# Exploring a nanobody interface with a Deinococcus monooxygenase

The target was an antibiotic biosynthesis monooxygenase from Deinococcus, possibly a single domain of it, and the binder was a 119-residue nanobody.

Target sequence: MHPKHIHYLEGRGEQAEGLLLAFLQRLGSEPGLLGAYLLAAPTQPDVWLLESHWEGEVPVLDIPQGYQHWSFEVRAALGEGGQAT

Starting nanobody: QVQLAETGGGLVQPGGARTLSCAASESLSSIFYMGWYRQAPGKPRELVAEIGNAGRTYYGDSLKGRFTISRDNAANTVNLQMNNLAPEDTALYYCNAEKVDIDDVDDYWGQGTQVTVSS

Residues are numbered sequentially along each chain, without an antibody scheme. The site on the target combined a helical surface bearing Gln15, Leu19 and Arg26 with loops carrying Glu30 and the stretch from Val60 to Tyr67.

In the starting model, the nanobody's first two binding loops, CDR1 and CDR2, converged on target Asp62, while CDR3 reached target Gln15, Leu19 and Pro64. Binder Glu50 and Glu98 formed salt bridges with target Arg26, as did binder Arg56 with target Glu30.

Every structure here, like every gain, loss or neutral effect, was estimated by computation rather than measured. Each nanobody variant was made from and compared with the parent sequence, meaning the best design up to that point.

## Asp104 to Arg

Asp104, a CDR3 residue that only grazed target Gln15, became Arg. With this change introduced, binding was predicted to stay about the same, and the parent sequence was kept. Arginine made equally little contact, which suggests that charge mattered little at this edge of the interface.

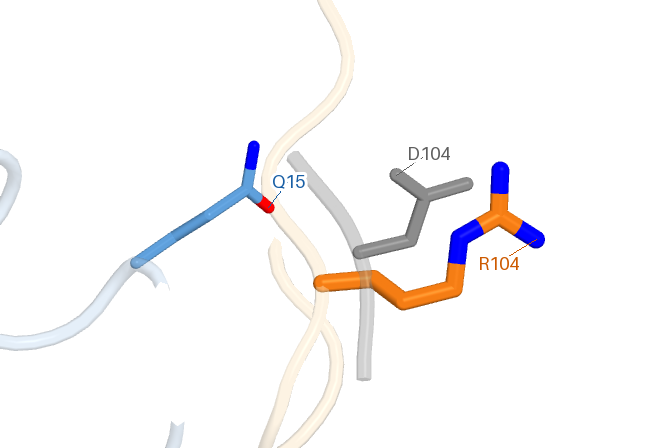
Asp104 to Arg beside target Gln15, with the old side chain gray, the new one orange and the target blue. Each close-up shows one of several predicted models, with close polar atoms joined by dashes; the text follows the consensus of the predictions, so the two can differ.

## Ser30 to Thr, Phe32 to Thr and Tyr33 to Phe

In CDR1, Ser30 and Phe32 both became Thr, and Tyr33 became Phe. Ser30 had brushed target Gln65, Phe32 had lain against target Asp62, Ile63 and Pro64, and Tyr33 had touched target Arg26 and hydrogen-bonded to Asp62. The sequence containing these changes was predicted to bind more loosely and was set aside.

Thr30 had no consistent partner, Thr32 kept only target Pro64, and Phe33 retained its packing without the hydrogen bond. Target Asp62 also exchanged a bond with binder Gly55 for one with binder Tyr58. Losing the ring at position 32 was a plausible cost, though no change was isolated.

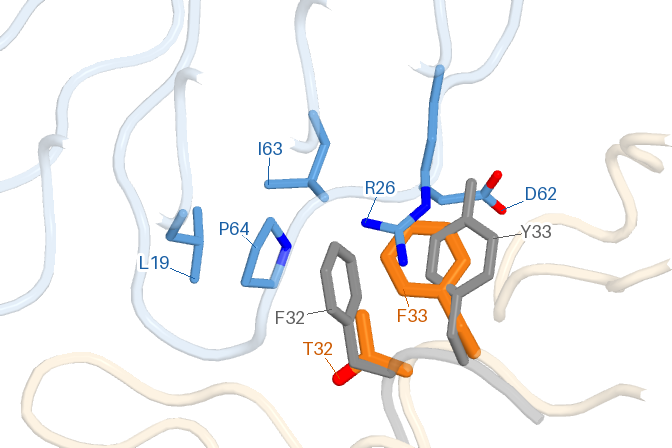
Phe32 to Thr and Tyr33 to Phe, with target Arg26, Asp62, Ile63 and Pro64.

## Phe32 to Tyr and Tyr58 to Leu

Phe32, resting on target Asp62 through Pro64, became Tyr, while CDR2's Tyr58, which scarcely reached target Arg26, became Leu. Relative to the parent sequence, predicted affinity was raised, and both changes were carried forward.

Tyr32 kept the old contacts, reached target Leu19 and hydrogen-bonded to the Asp62 backbone. Leu58 settled against target Arg26. New hydrogen bonds also joined binder Arg56 to the target Arg26 backbone, and the binder Ile102 backbone to target Gln15. The added hydroxyl, the leucine's fit or both may have helped.

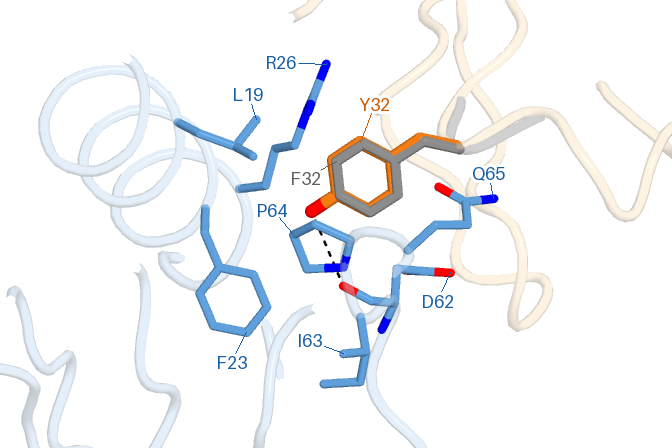
Phe32 to Tyr, with target Leu19, Asp62, Ile63 and Pro64.

## Tyr32 to Asn and Tyr33 to Gln

Tyr32, which spanned target Leu19 and the Asp62 loop, became Asn, and Tyr33, which met target Arg26 and Asp62, became Gln. Under these changes, computed affinity went down sharply, and neither was kept.

Asn32 only skimmed the surface, and Gln33 held target Arg26 alone. The recently gained hydrogen bonds from binder Arg56 and Ile102 disappeared. Small amides probably could not replace the broad surfaces of the rings.

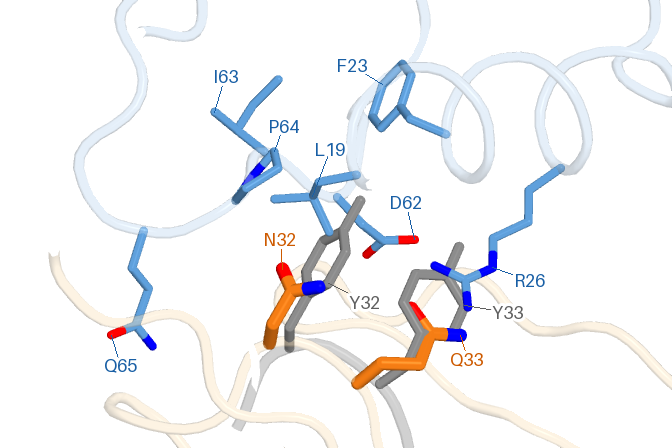
Tyr32 to Asn and Tyr33 to Gln, with target Leu19, Arg26, Asp62 and Pro64.

## Tyr33 to Glu and Asp101 to Leu

Tyr33, in contact with target Arg26 and Asp62, became Glu, and CDR3's Asp101, at the fringe of target Gln15, became Leu. The takeaway was that predicted binding deteriorated greatly, so the parent sequence stood.

This variant could not be placed reliably on the target, leaving its contacts unknown. Repulsion between binder Glu33 and target Asp62 was one possibility, but the lost ring or Leu101 could also have contributed.

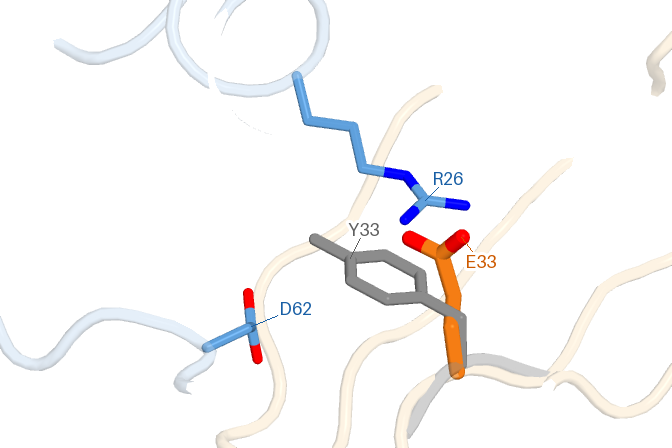
Tyr33 to Glu laid onto the earlier design's pose, with target Arg26 and Asp62.

## Val105 to Pro

Val105 in CDR3, which by now leaned on target Gln15 and Leu19, became Pro. The change was unfavorable for predicted binding and was dropped. Pro105 kept target Gln15 but lost Leu19, so proline may have given up useful hydrophobic contact while constraining the loop's backbone.

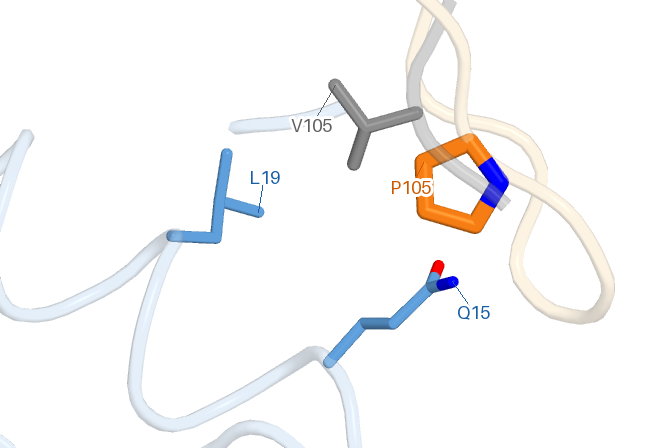
Val105 to Pro, with target Gln15 and Leu19.

## Gly52 to Ser and Val100 to Ser

Serine replaced both Gly52 in CDR2, which lightly touched target Asp62, and Val100 in CDR3, which sat against target Leu19 and Pro64. With these changes introduced, binding was predicted to weaken greatly, and the variant was discarded.

No dependable bound arrangement emerged. Ser100 may have been too small and polar for its hydrophobic surroundings, or Ser52 may have crowded the loop beside target Asp62.

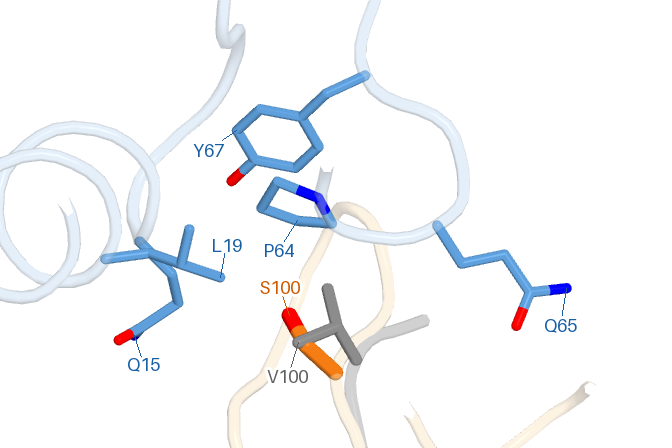
Val100 to Ser, with target Gln15, Leu19 and Pro64.

## Tyr32 to Asn and Leu58 to Tyr

Tyr32, lying across target Leu19 and the Asp62 loop, became Asn, and Leu58, against target Arg26, reverted to Tyr. This sequence was modelled as binding far more loosely and was not retained.

Asn32 made only glancing contacts, and binder Tyr33, Arg56 and Ile102 lost hydrogen bonds. Tyr58 touched target Arg26 and bonded to Asp62. Both variants containing Asn32 had now fared very poorly, pointing to the missing ring without isolating it.

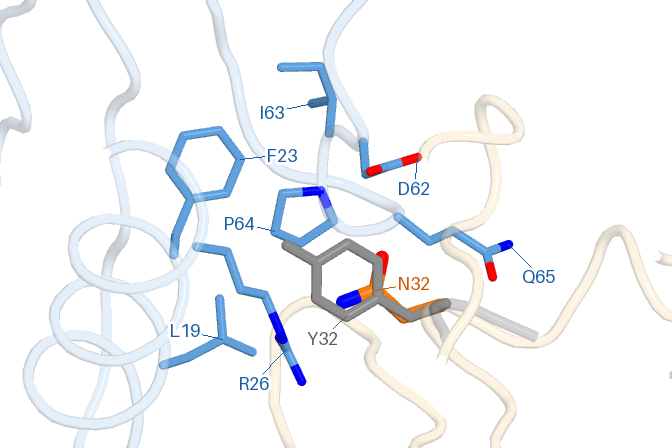
Tyr32 to Asn, with target Leu19, Asp62, Ile63 and Pro64.

## Arg56 to Ser, Leu58 to Phe and Val105 to Tyr

Ser replaced Arg56, which had paired with target Glu30, bonded to the Arg26 backbone and touched Asp62. Leu58, on target Arg26, became Phe, and Val105, on target Gln15 and Leu19, became Tyr. Predicted affinity was lowered relative to the parent sequence, which remained in place.

Both new rings kept their predecessors' partners, whereas Ser56 made only a hydrogen bond to target Asp62. Binder Asn53 lost its packing against that aspartate, and binder Ile102 traded its bond to target Gln15 for contact with Gly66. The missing salt bridge was a likely but unproven contributor.

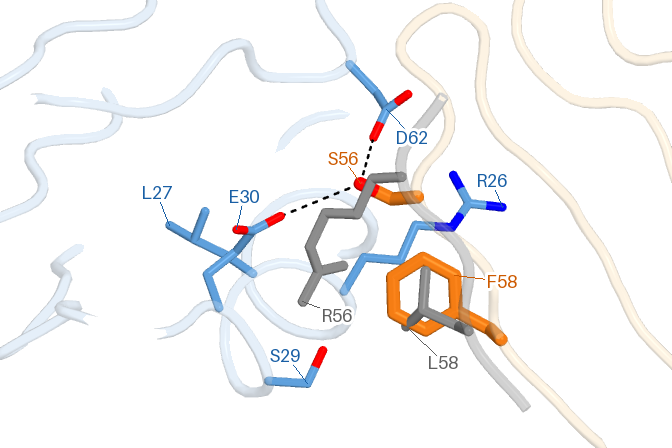
Arg56 to Ser and Leu58 to Phe, with target Arg26, Glu30 and Asp62.

## Asn53 to Thr

Thr replaced CDR2's Asn53, which had nestled against target Asp62, bonding to it through its own backbone and to the target Ile63 backbone through its side chain. Under this change, modelled affinity went down steeply, so Asn53 stayed.

Thr53 preserved only the backbone bond, and binder Gly55 lost its bond to target Asp62. The shorter, branched threonine probably could not reproduce the amide's reach and disturbed the surrounding turn.

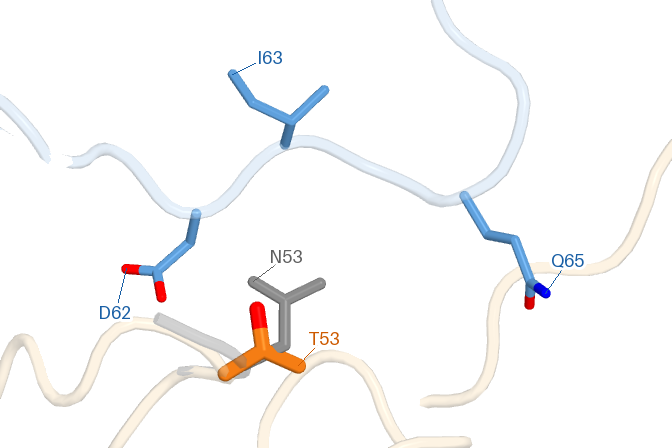
Asn53 to Thr, with target Asp62, Ile63 and Gln65.

## Leu58 to Phe

Leu58, resting on target Arg26, became Phe on its own. The takeaway was that predicted binding held steady, and Leu58 was retained. Phenylalanine met the same arginine, so either hydrophobic side chain seemed adequate. The earlier loss in the variant containing Phe58 therefore more likely came from Ser56 or Tyr105.

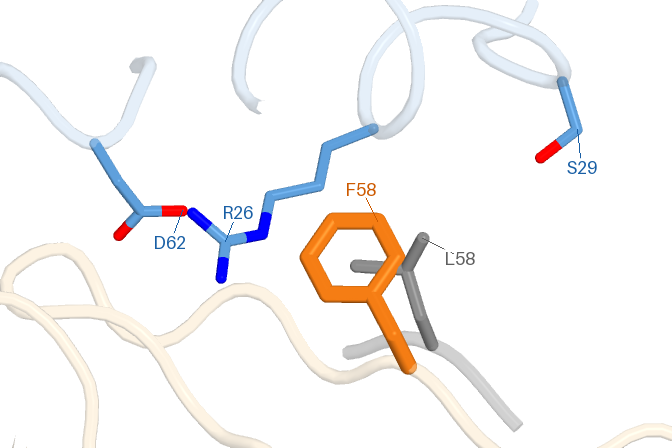
Leu58 to Phe, with target Arg26, Ser29 and Asp62.

## Tyr32 to Thr

Thr replaced Tyr32, which had covered target Leu19, Asp62, Ile63 and Pro64 and bonded to the Asp62 backbone. The change was strongly unfavorable for computed binding and was rejected.

Thr32 merely brushed target Asp62 and Pro64. Binder Tyr33 and Gly55 lost their bonds to target Asp62, and binder Leu58 left target Arg26. New contacts from binder Ala54 and Ile102 to target Leu61 and Tyr67, respectively, did not compensate. This single change suggested that the tyrosine also supported the interface around it.

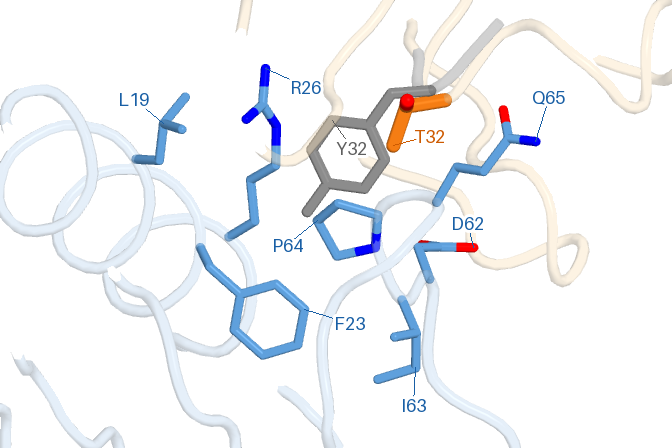
Tyr32 to Thr, with target Leu19, Asp62, Ile63 and Pro64.

## Tyr33 to Trp

Tyr33, which lay against target Arg26 and Asp62 and hydrogen-bonded to the latter, became Trp. With tryptophan introduced, binding was predicted to improve, and the variant became the parent sequence.

Trp33 touched both partners without that hydrogen bond, while binder Ile102 and Val105 lost their interactions with target Gln15. The contacts alone did not explain the gain, although the larger ring may have covered the target arginine better.

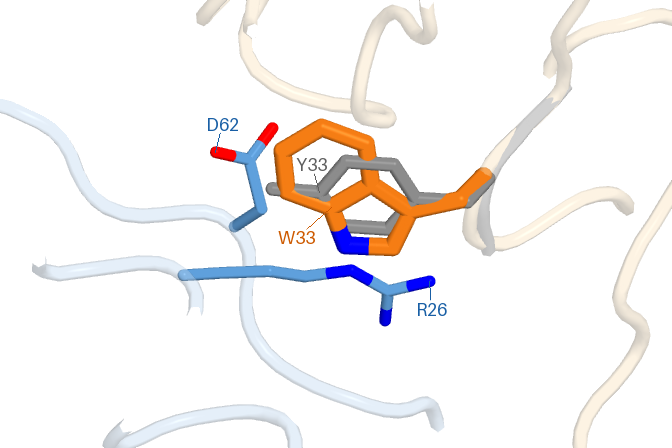
Tyr33 to Trp, with target Arg26 and Asp62.

## Ile102 to Glu and Val105 to Ile

In CDR3, Ile102, now without a lasting target contact, became Glu, and Val105, on target Leu19, became Ile. This sequence was predicted to bind with essentially unchanged tightness and was not adopted.

Glu102 grazed target Tyr67, and Ile105 kept target Leu19. The binder Ser29 backbone gained a bond to target Gln65, while binder Tyr32 lost target Leu19. These shifts may have offset one another.

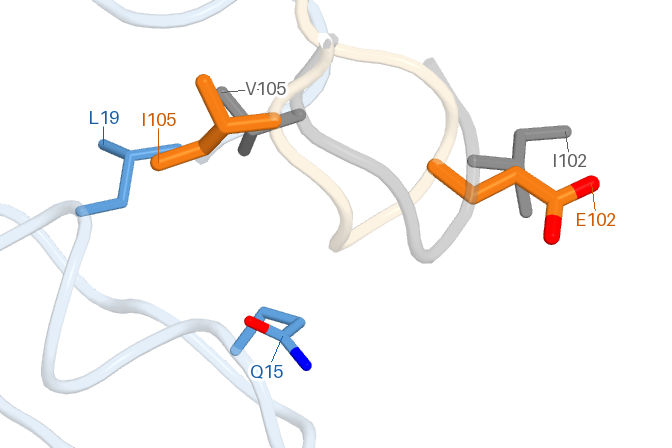
Val105 to Ile and Ile102 to Glu, with target Gln15 and Leu19.

## Asp104 to Thr

Asp104, still only skimming target Gln15, became Thr. Predicted affinity was neither appreciably raised nor lowered, and the parent sequence was kept. Thr104 found no stable partner, consistent with the tolerance already seen with arginine here.

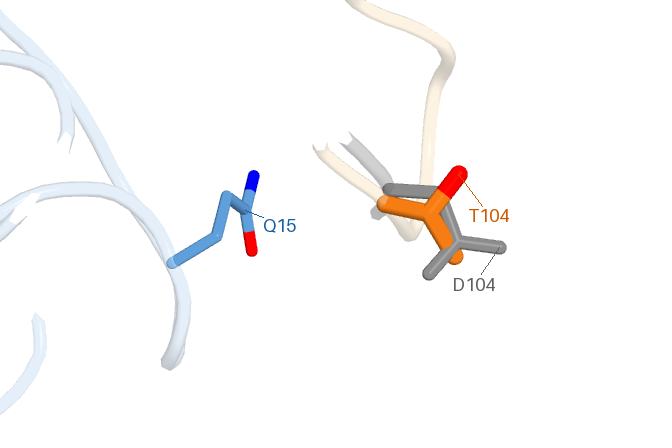
Asp104 to Thr, with target Gln15.

## Trp33 to Met

Trp33, against target Arg26 and Asp62, became Met. Under this change, expected affinity went down, so Trp33 stayed.

Met33 reached only target Arg26. Binder Asn53 and Leu58 lost their packing with target Asp62 and Arg26, respectively, although binder Ser29 gained a backbone bond to target Gln65. A flexible hydrophobic chain appeared to be a poor substitute for a broad, rigid ring.

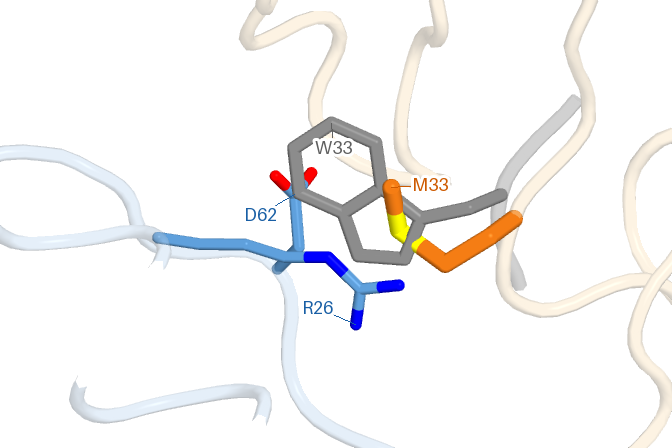
Trp33 to Met, with target Arg26 and Asp62.

## Ile102 to Glu, Asp104 to Thr and Val105 to Ile

Ile102, lacking a regular partner, became Glu; Asp104, grazing target Gln15, became Thr; and Val105, on target Leu19, became Ile. The combination was favorable for predicted binding, and all three changes were kept.

The Glu102 backbone bonded to target Tyr67, Thr104 settled on target Gln15, and Ile105 held target Leu19. The backbones of binder Ser29 and Ile31 bonded to target Gln65, and binder Asp103 reached target Gly13, while binder Tyr32 and Val100 lost target Leu19. Because these changes had been neutral when split between two variants, they may have acted together to reseat CDR3.

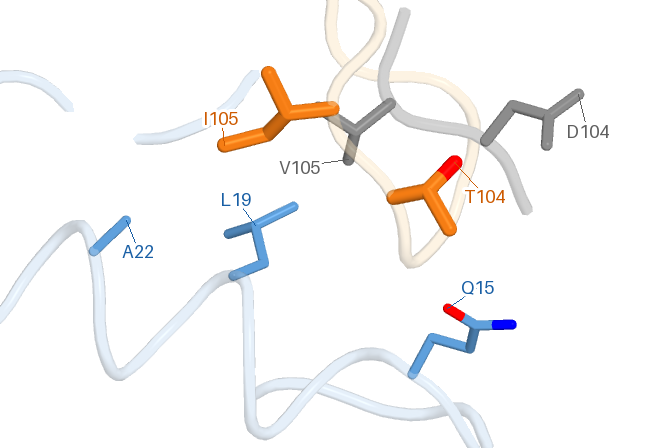
Val105 to Ile and Asp104 to Thr, with target Gln15, Leu19 and Ala22.

## What this target wants from a binder

That variant was the best overall and was predicted to bind far better than the start, with a confidently modelled interface. It carried Phe32 to Tyr, Tyr33 to Trp, Tyr58 to Leu, Ile102 to Glu, Asp104 to Thr and Val105 to Ile.

Final nanobody: QVQLAETGGGLVQPGGARTLSCAASESLSSIYWMGWYRQAPGKPRELVAEIGNAGRTLYGDSLKGRFTISRDNAANTVNLQMNNLAPEDTALYYCNAEKVDEDTIDDYWGQGTQVTVSS

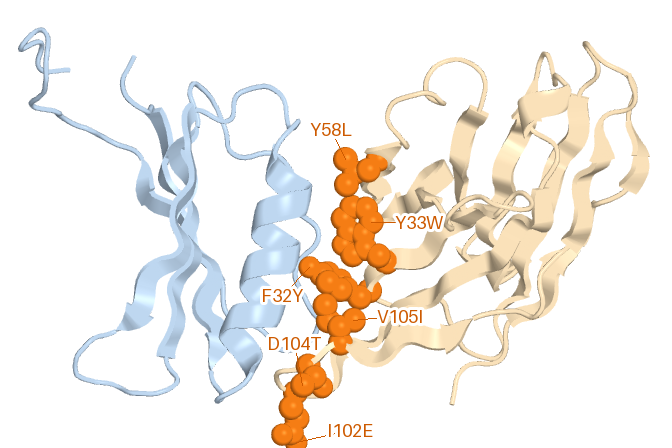
The whole final complex, with the target pale blue, the binder pale orange and side chains that differ from the start as orange spheres.

The predictions favored a binder built around target Asp62 and Arg26. In CDR1, that meant aromatic rings, with Tyr32 along the target loop and Trp33 against both charged residues. In CDR2, it meant Asn53 bonding to the target Ile63 backbone while the backbone of binder residues 53 to 55 held target Asp62. Leu or Phe served at binder position 58. The favored design also kept binder Arg56 opposite target Glu30, and binder Glu50 and Glu98 opposite target Arg26, although these glutamates were never varied.

In CDR3, the predictions favored designs with Val100 by target Pro64 and Val or Ile at position 105 by target Leu19. Binder positions 102 and 104 tolerated substitution, with a gain appearing only in combination. The changes to avoid were removing either CDR1 ring, replacing Asn53 with Thr and putting proline at 105. Less certainly, since each came with other changes, the predictions also argued against Glu at binder position 33 and Ser at 52, 56 or 100.